The target is Bacteriocin-protection, YdeI or OmpD-Associated.

Target sequence: MAVPSEVARVEAALKNKGARELEWARWYCAMRQSVPSARPPDVKYWRAMAERVEEVLAPPPPPKVYPTKKKKADRGLGGVIPESK

Starting minibinder: SSAHRRRLRRLKREIVRKLKRGVRADDPEYVRELARLYRELIAVAREERGSRPAAVDVAFSVFFSAMEQALKEAGPSPEDLSRLAFLVQRAAA

Backbone model:
């Protein structure tokens, strides 16, 4: 089990979203998963924490490009004469 | 206690010095020397905590703090430090 102040630091990074503290938290969570003395519950805990950090660090998704109604293929499309070439 | 914290800080300074001189994860002597310091962190922490699992948590915290300081002051990469830390902890186990 990690020292309480380090748990609090990771939680603060997730709340405050400061880039440097989030990078620290990413690094810390990865290290806590890799220590040879880590037991499976600790690995699971820090993996979940790392996923939370990665979600906050993830770049915004690209703008959503929805096909309009023409994507509603309701066919049976049958053969289409390919004209590429 | 403050005496234990002072001993942990002295060990941390030594670790920081070794990290700033270059991270040589492929050098067994370098890894063994850091592993010796990590074991000393555990021994000092165990005197205060009374149990090895709790002492290992404190030792890890101090070692990680040393890596953070070295990263800020001398610029070894986080990836190199992470690989080194794994090897050191394994060697000290």
């Amino acid at each position: 089990m990690a020292v309480p102040s380090e748990v609090a630091r990771v939680e603060a990074a997730l709340k405050n979203k400061g880039a440097r503290e989030l990078e620290w938290a990413r690094w810390y969570c990865a290290m806590r998963q890799s220590v040879p003395s880590a037991r499976p519950p600790d690995v699971k805990y820090w993996r979940a924490m790392a996923e939370r950090v990665e979600e906050v660090l993830a770049p915004p998704p690209p703008p959503k490009v929805y096909p309009t109604k023409k994507k509603k293929a309701d066919r049976g499309l049958g053969g289409v004469i390919p004209e590429s070439k | 206690s403050s005496a234990h914290r002072r001993r942990l800080r002295r060990l941390k300074r030594e670790i920081v010095r070794k990290l700033k001189r270059g991270v040589r994860a492929d050098d067994p002597e370098y890894v063994r020397e850091l592993a010796r310091l990590y074991r000393e962190l555990i021994a000092v922490a165990r005197e205060e905590r009374g149990s090895r699992p709790a002492a290992v948590d404190v030792a890890f915290s101090v070692f990680f703090s040393a890596m953070e300081q070295a990263l800020k002051e001398a610029g070894p990469s986080p990836e190199d430090l992470s690989r080194l830390a794994f090897l050191v902890q394994r060697a000290a186990a």

All structures and binding outcomes here come from computation, not measurement.

The first variant puts F60L into the starting design, our initial baseline. F60, on binder helix 3, sits against target Y28, M31, R32 and V35. With F60L built in, the target is predicted to find the binder a looser partner. No reliable binding arrangement emerges, perhaps because leucine is too small to span that patch. F60 stays.

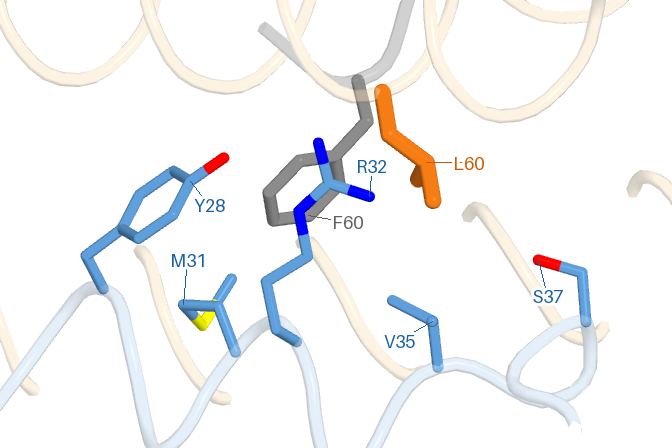
F60L near target Y28, M31, R32 and V35, with the old side chain gray, the new one orange and target residues blue. Each close-up shows one of several predicted models, with close polar atoms joined by dashes; the discussion ignores those that don't recur across predictions.

Next is A85F on binder helix 4, where alanine touches target M31. Carrying A85F, the modelled complex appears far more stable than the baseline. F85 meets the same methionine and probably buries more of it, since aromatic rings pack well against that sulfur-containing side chain. This becomes the baseline.

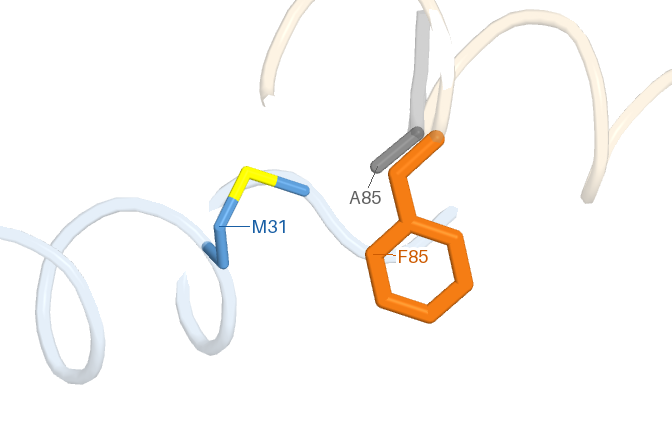
A85F beside target M31.

F64S and F86H come together. Binder F64, on helix 3, lies among target W24, W27, Y28 and M31, while F86, on helix 4, touches target S34 and P36. After these mutations, predicted affinity is much lower. The binder cannot be placed with confidence. I suspect the loss of a ring from the aromatic cluster, though neither mutation is isolated. Both are dropped.

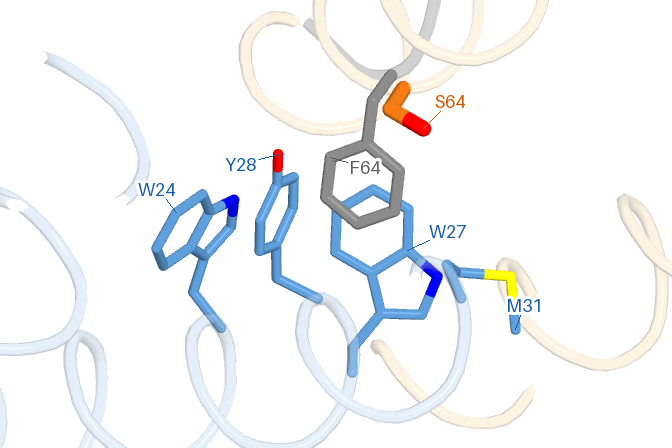
F64S among target W24, W27, Y28 and M31.

P78L with F85R changes two helix 4 residues that contact target W27 and M31, respectively. The short version: much worse predicted binding. No dependable complex comes out. Giving up the beneficial F85 ring for a charge is a plausible cause, although P78L may contribute. The baseline stands.

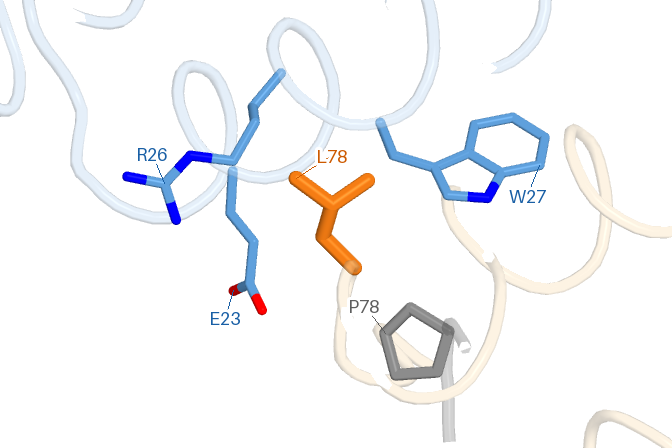
P78L near target E23, R26 and W27.

D57Q with E68V replaces two acids on helix 3. Binder D57 rests against target M1, hydrogen-bonds to its backbone and forms a salt bridge with target R32. Binder E68 pairs with target R9 and touches W24, while lying near the target's like-charged E21. Given both mutations, computed binding drops sharply. The docking is uncertain, but neither replacement can form a salt bridge, which may explain the loss. Both acids stay.

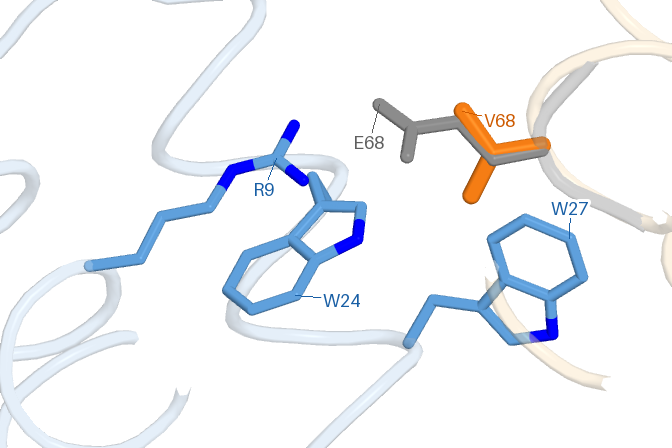
E68V laid onto the earlier design's pose, with target R9, W24 and W27.

M67Y alters a helix 3 methionine that leans on target W27. In this model, it appears to leave the binder much worse at binding. Tyrosine still reaches W27, so the contacts don't explain the result; possibly a rigid ring fits less well than a flexible chain. M67 is kept.

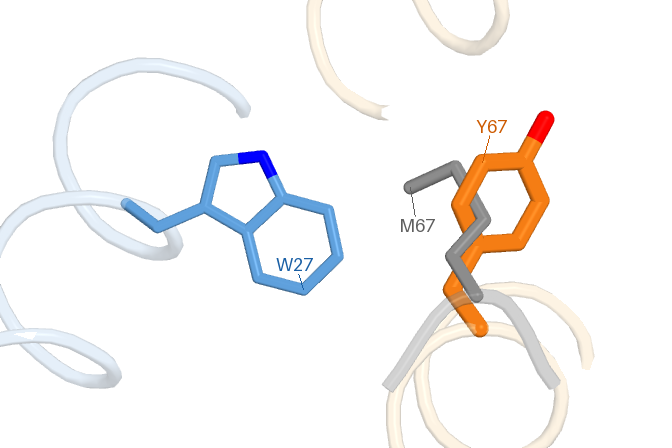
M67Y beside target W27.

S61I replaces a helix 3 serine that hydrogen-bonds to target E6. If it is introduced, the target is expected to hold the binder more loosely. Isoleucine touches E6 without that bond, and binder D57 stops packing against target M1. A hydroxyl probably suits the carboxylate better than a hydrocarbon does, and S61 stays.

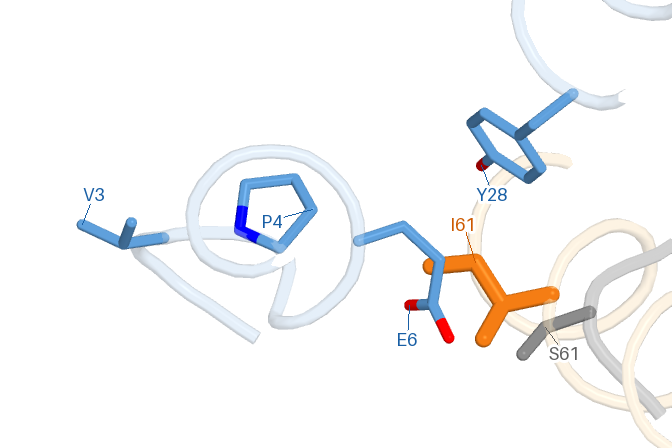
S61I with target V3, P4, E6 and Y28.

In the S82L and F86L variant, the original helix 4 serine hydrogen-bonds to target W27, and the phenylalanine contacts target S34 and P36. With both leucines, the predicted complex looks far less stable than the baseline. Its geometry is unresolved. Leucine's side chain cannot hydrogen-bond, which may matter at 82, but the effects are not separable. Neither is retained.

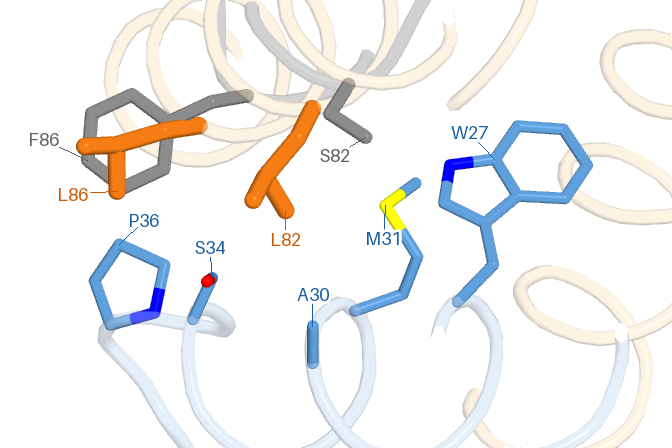
S82L and F86L with target W27, M31, S34 and P36.

F60L is now tested on the baseline containing F85, where binder F60 still contacts target Y28, M31, R32 and V35. Afterward, modelled affinity is much lower. Again there is no trustworthy placement, suggesting that the ring at 85 cannot substitute for the one at 60. The baseline is unchanged.

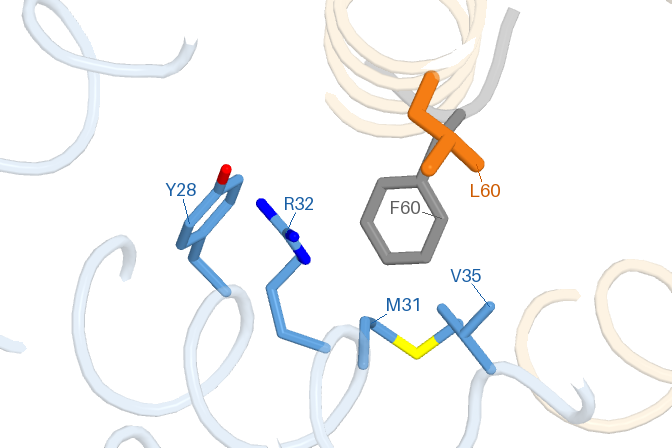
F60L against target Y28, M31, R32 and V35.

D57M with F64V changes the binder's link to target M1 and R32, along with its ring amid target W24, W27, Y28 and M31. In short, expect much worse binding. Binder M57 touches target V3 instead, and V64 misses W24. Binder L71 and L81 lose target W27 and F60 loses target Y28, although the binder's P78 backbone gains a hydrogen bond to W27. The packing seems to loosen broadly, and the pair is discarded.

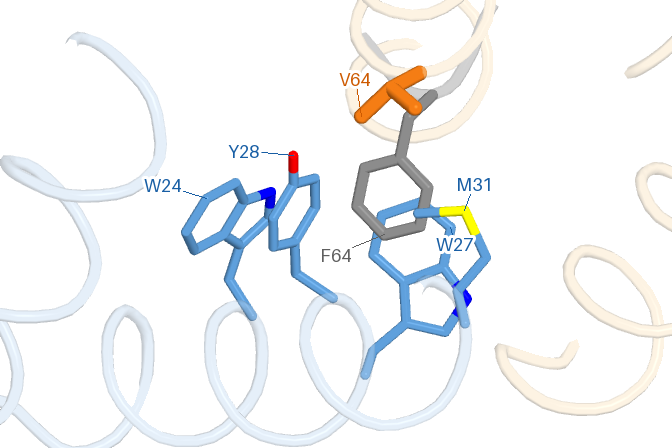
F64V with target W24, W27, Y28 and M31.

F60Y with F64Y adds a hydroxyl to each of the binder rings covering the target helix from W24 to R32. With these additions, predicted binding falls steeply. No convincing arrangement is found. One or both hydroxyls may be crowded or buried without a partner, and both phenylalanines remain.

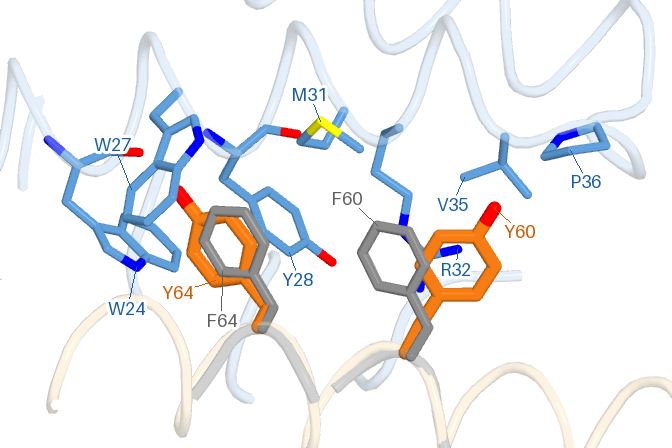
F60Y and F64Y laid onto the earlier design's pose, with target W24, W27, Y28, M31 and R32.

E68N comes with P78F. Binder E68 engages target R9 and W24, and P78 touches target W27. The model suggests the pair leaves the binder far poorer at binding. N68 hydrogen-bonds to target E6 and W24, while F78 contacts target E23, W24 and W27, with a backbone hydrogen bond to W27. But the binder shifts, losing the salt bridges to target R9 and R32, plus the packing of D57 on target M1 and F60 on target Y28. The new contacts apparently cannot repay those losses, so the baseline holds.

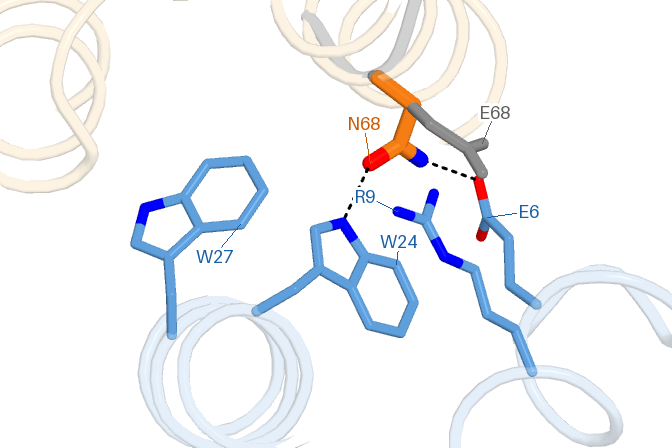
E68N with target E6, R9, W24 and W27, the old binder laid onto the new pose.

L81Y and F86R both lie on helix 4, where L81 contacts target W27 and F86 contacts target S34 and P36. Engineer them in, and the target is predicted to find the binder a tighter partner. Y81 only grazes W27, R86 lies along target S34 and V35, and binder Q89 gains hydrogen bonds to the backbone and side chain of target S37. Arginine may suit this partly polar edge, though neither mutation can claim the credit alone. Both join the baseline.

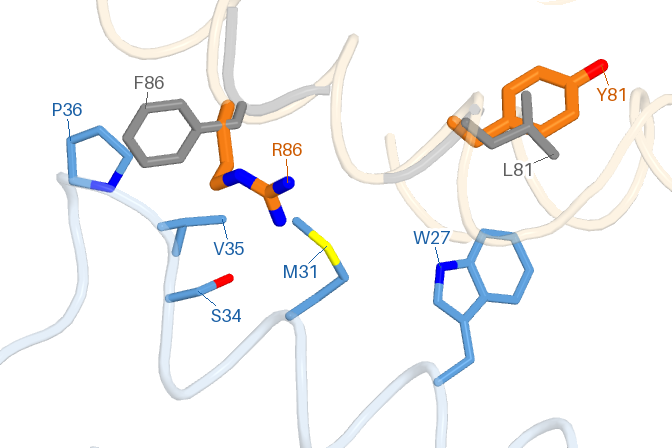
F86R and L81Y with target W27, M31, S34, V35 and P36.

F60Q with R86Y swaps the binder ring facing target Y28, M31, R32 and V35, and the arginine beside target S34 and V35. Carrying both, the computed complex appears much less stable than the baseline. The model settles on no clear placement. A polar amide at 60 likely sacrifices packing, consistent with F60L, but R86Y may also cost something. Neither goes forward.

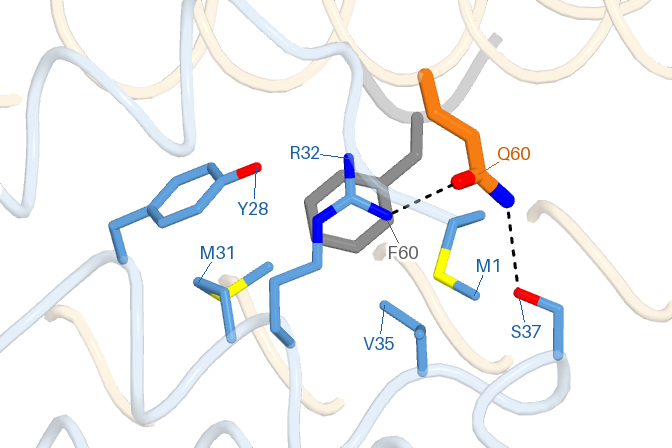
F60Q near target Y28, M31, R32 and V35.

M67A and E68P alter neighbors on helix 3, the former touching target W27 and the latter target R9 and W24. After the pair, expected affinity is far lower. The structure is too uncertain to read contacts from. Alanine offers less packing, and proline removes a charge and may distort the helix, so either could be responsible. The baseline stays.

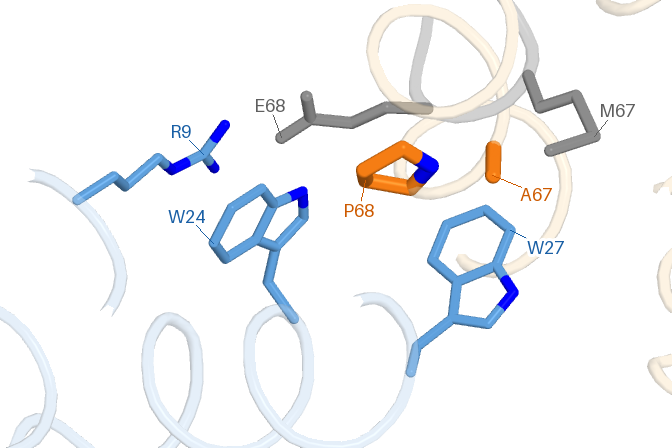
E68P and M67A laid onto the earlier design's pose, with target R9, W24 and W27.

P53A with P78R replaces two binder prolines: P53 on helix 3 just brushes target R39, and P78 rests on target W27. The short version: better predicted binding. A53 has no consistent target contact, while R78 lies against target E23 and W27. Binder R86 picks up target M31, though Q89 loses target V35 and its bonds to S37. A positive side chain near an acid may help, as may alanine's preference for helices, but the pair leaves that open. Both enter the baseline.

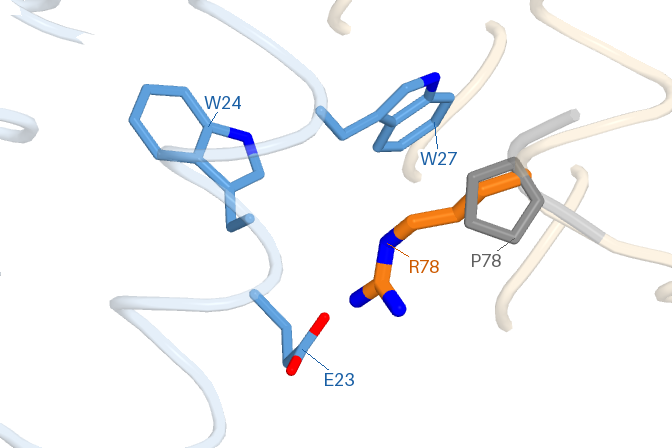
P78R with target E23, W24 and W27.

F64M changes only the binder ring that meets target W24, W27, Y28 and M31. As modelled, it leaves the binder much worse at binding. Methionine keeps the other contacts but misses W24, as valine did. Binder D57 also loses a hydrogen bond to the target's A2 backbone, and binder E68 comes near the like-charged target E21. Phenylalanine's broad, flat shape is probably needed to fill this site, and F64 stays.

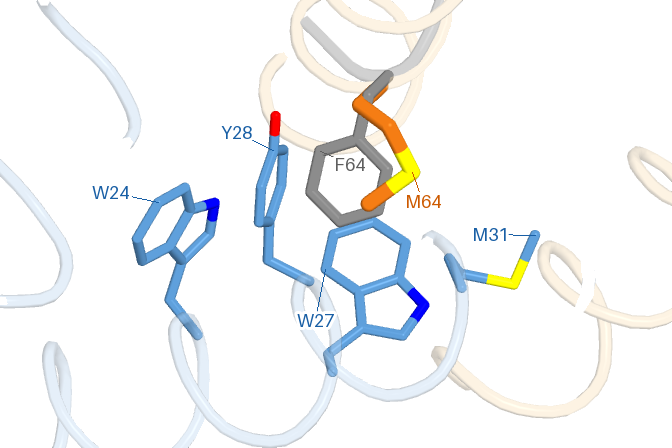
F64M among target W24, W27, Y28 and M31.

The best design overall carries P53A, P78R, L81Y, A85F and F86R. Its modelled interface is confident, and it is predicted to bind far better than the start.

Final sequence: SSAHRRRLRRLKREIVRKLKRGVRADDPEYVRELARLYRELIAVAREERGSRAAAVDVAFSVFFSAMEQALKEAGPSREDYSRLFRLVQRAAA

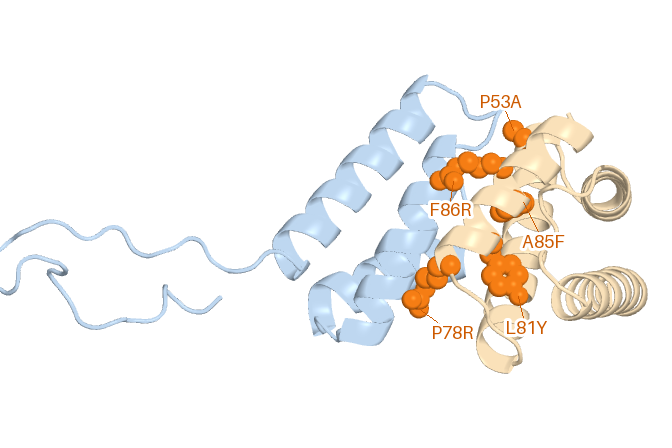
The whole final complex, with the target pale blue, the binder pale orange and side chains that differ from the start as orange spheres.

For this target, the predictions favor a hydrophobic face over its W24, W27, Y28 and M31. Phenylalanines at binder positions 60, 64 and 85 carry that face, each supported by a single-mutation comparison. Around target W27, the favored design keeps flexible M67, aliphatic L71 and hydrogen-bonding S82.

At the rim, the predictions favor acids at binder 57 and 68, opposite target R32 and R9, and a small hydrogen-bonding side chain at 61, opposite target E6. Arginines fit at binder 78 and 86, though the evidence for these charged positions comes only from paired mutations. The changes to avoid are shrinking the core rings or making them polar, putting tyrosine at 67 or proline at 68, and trading the salt bridges for extra local contacts.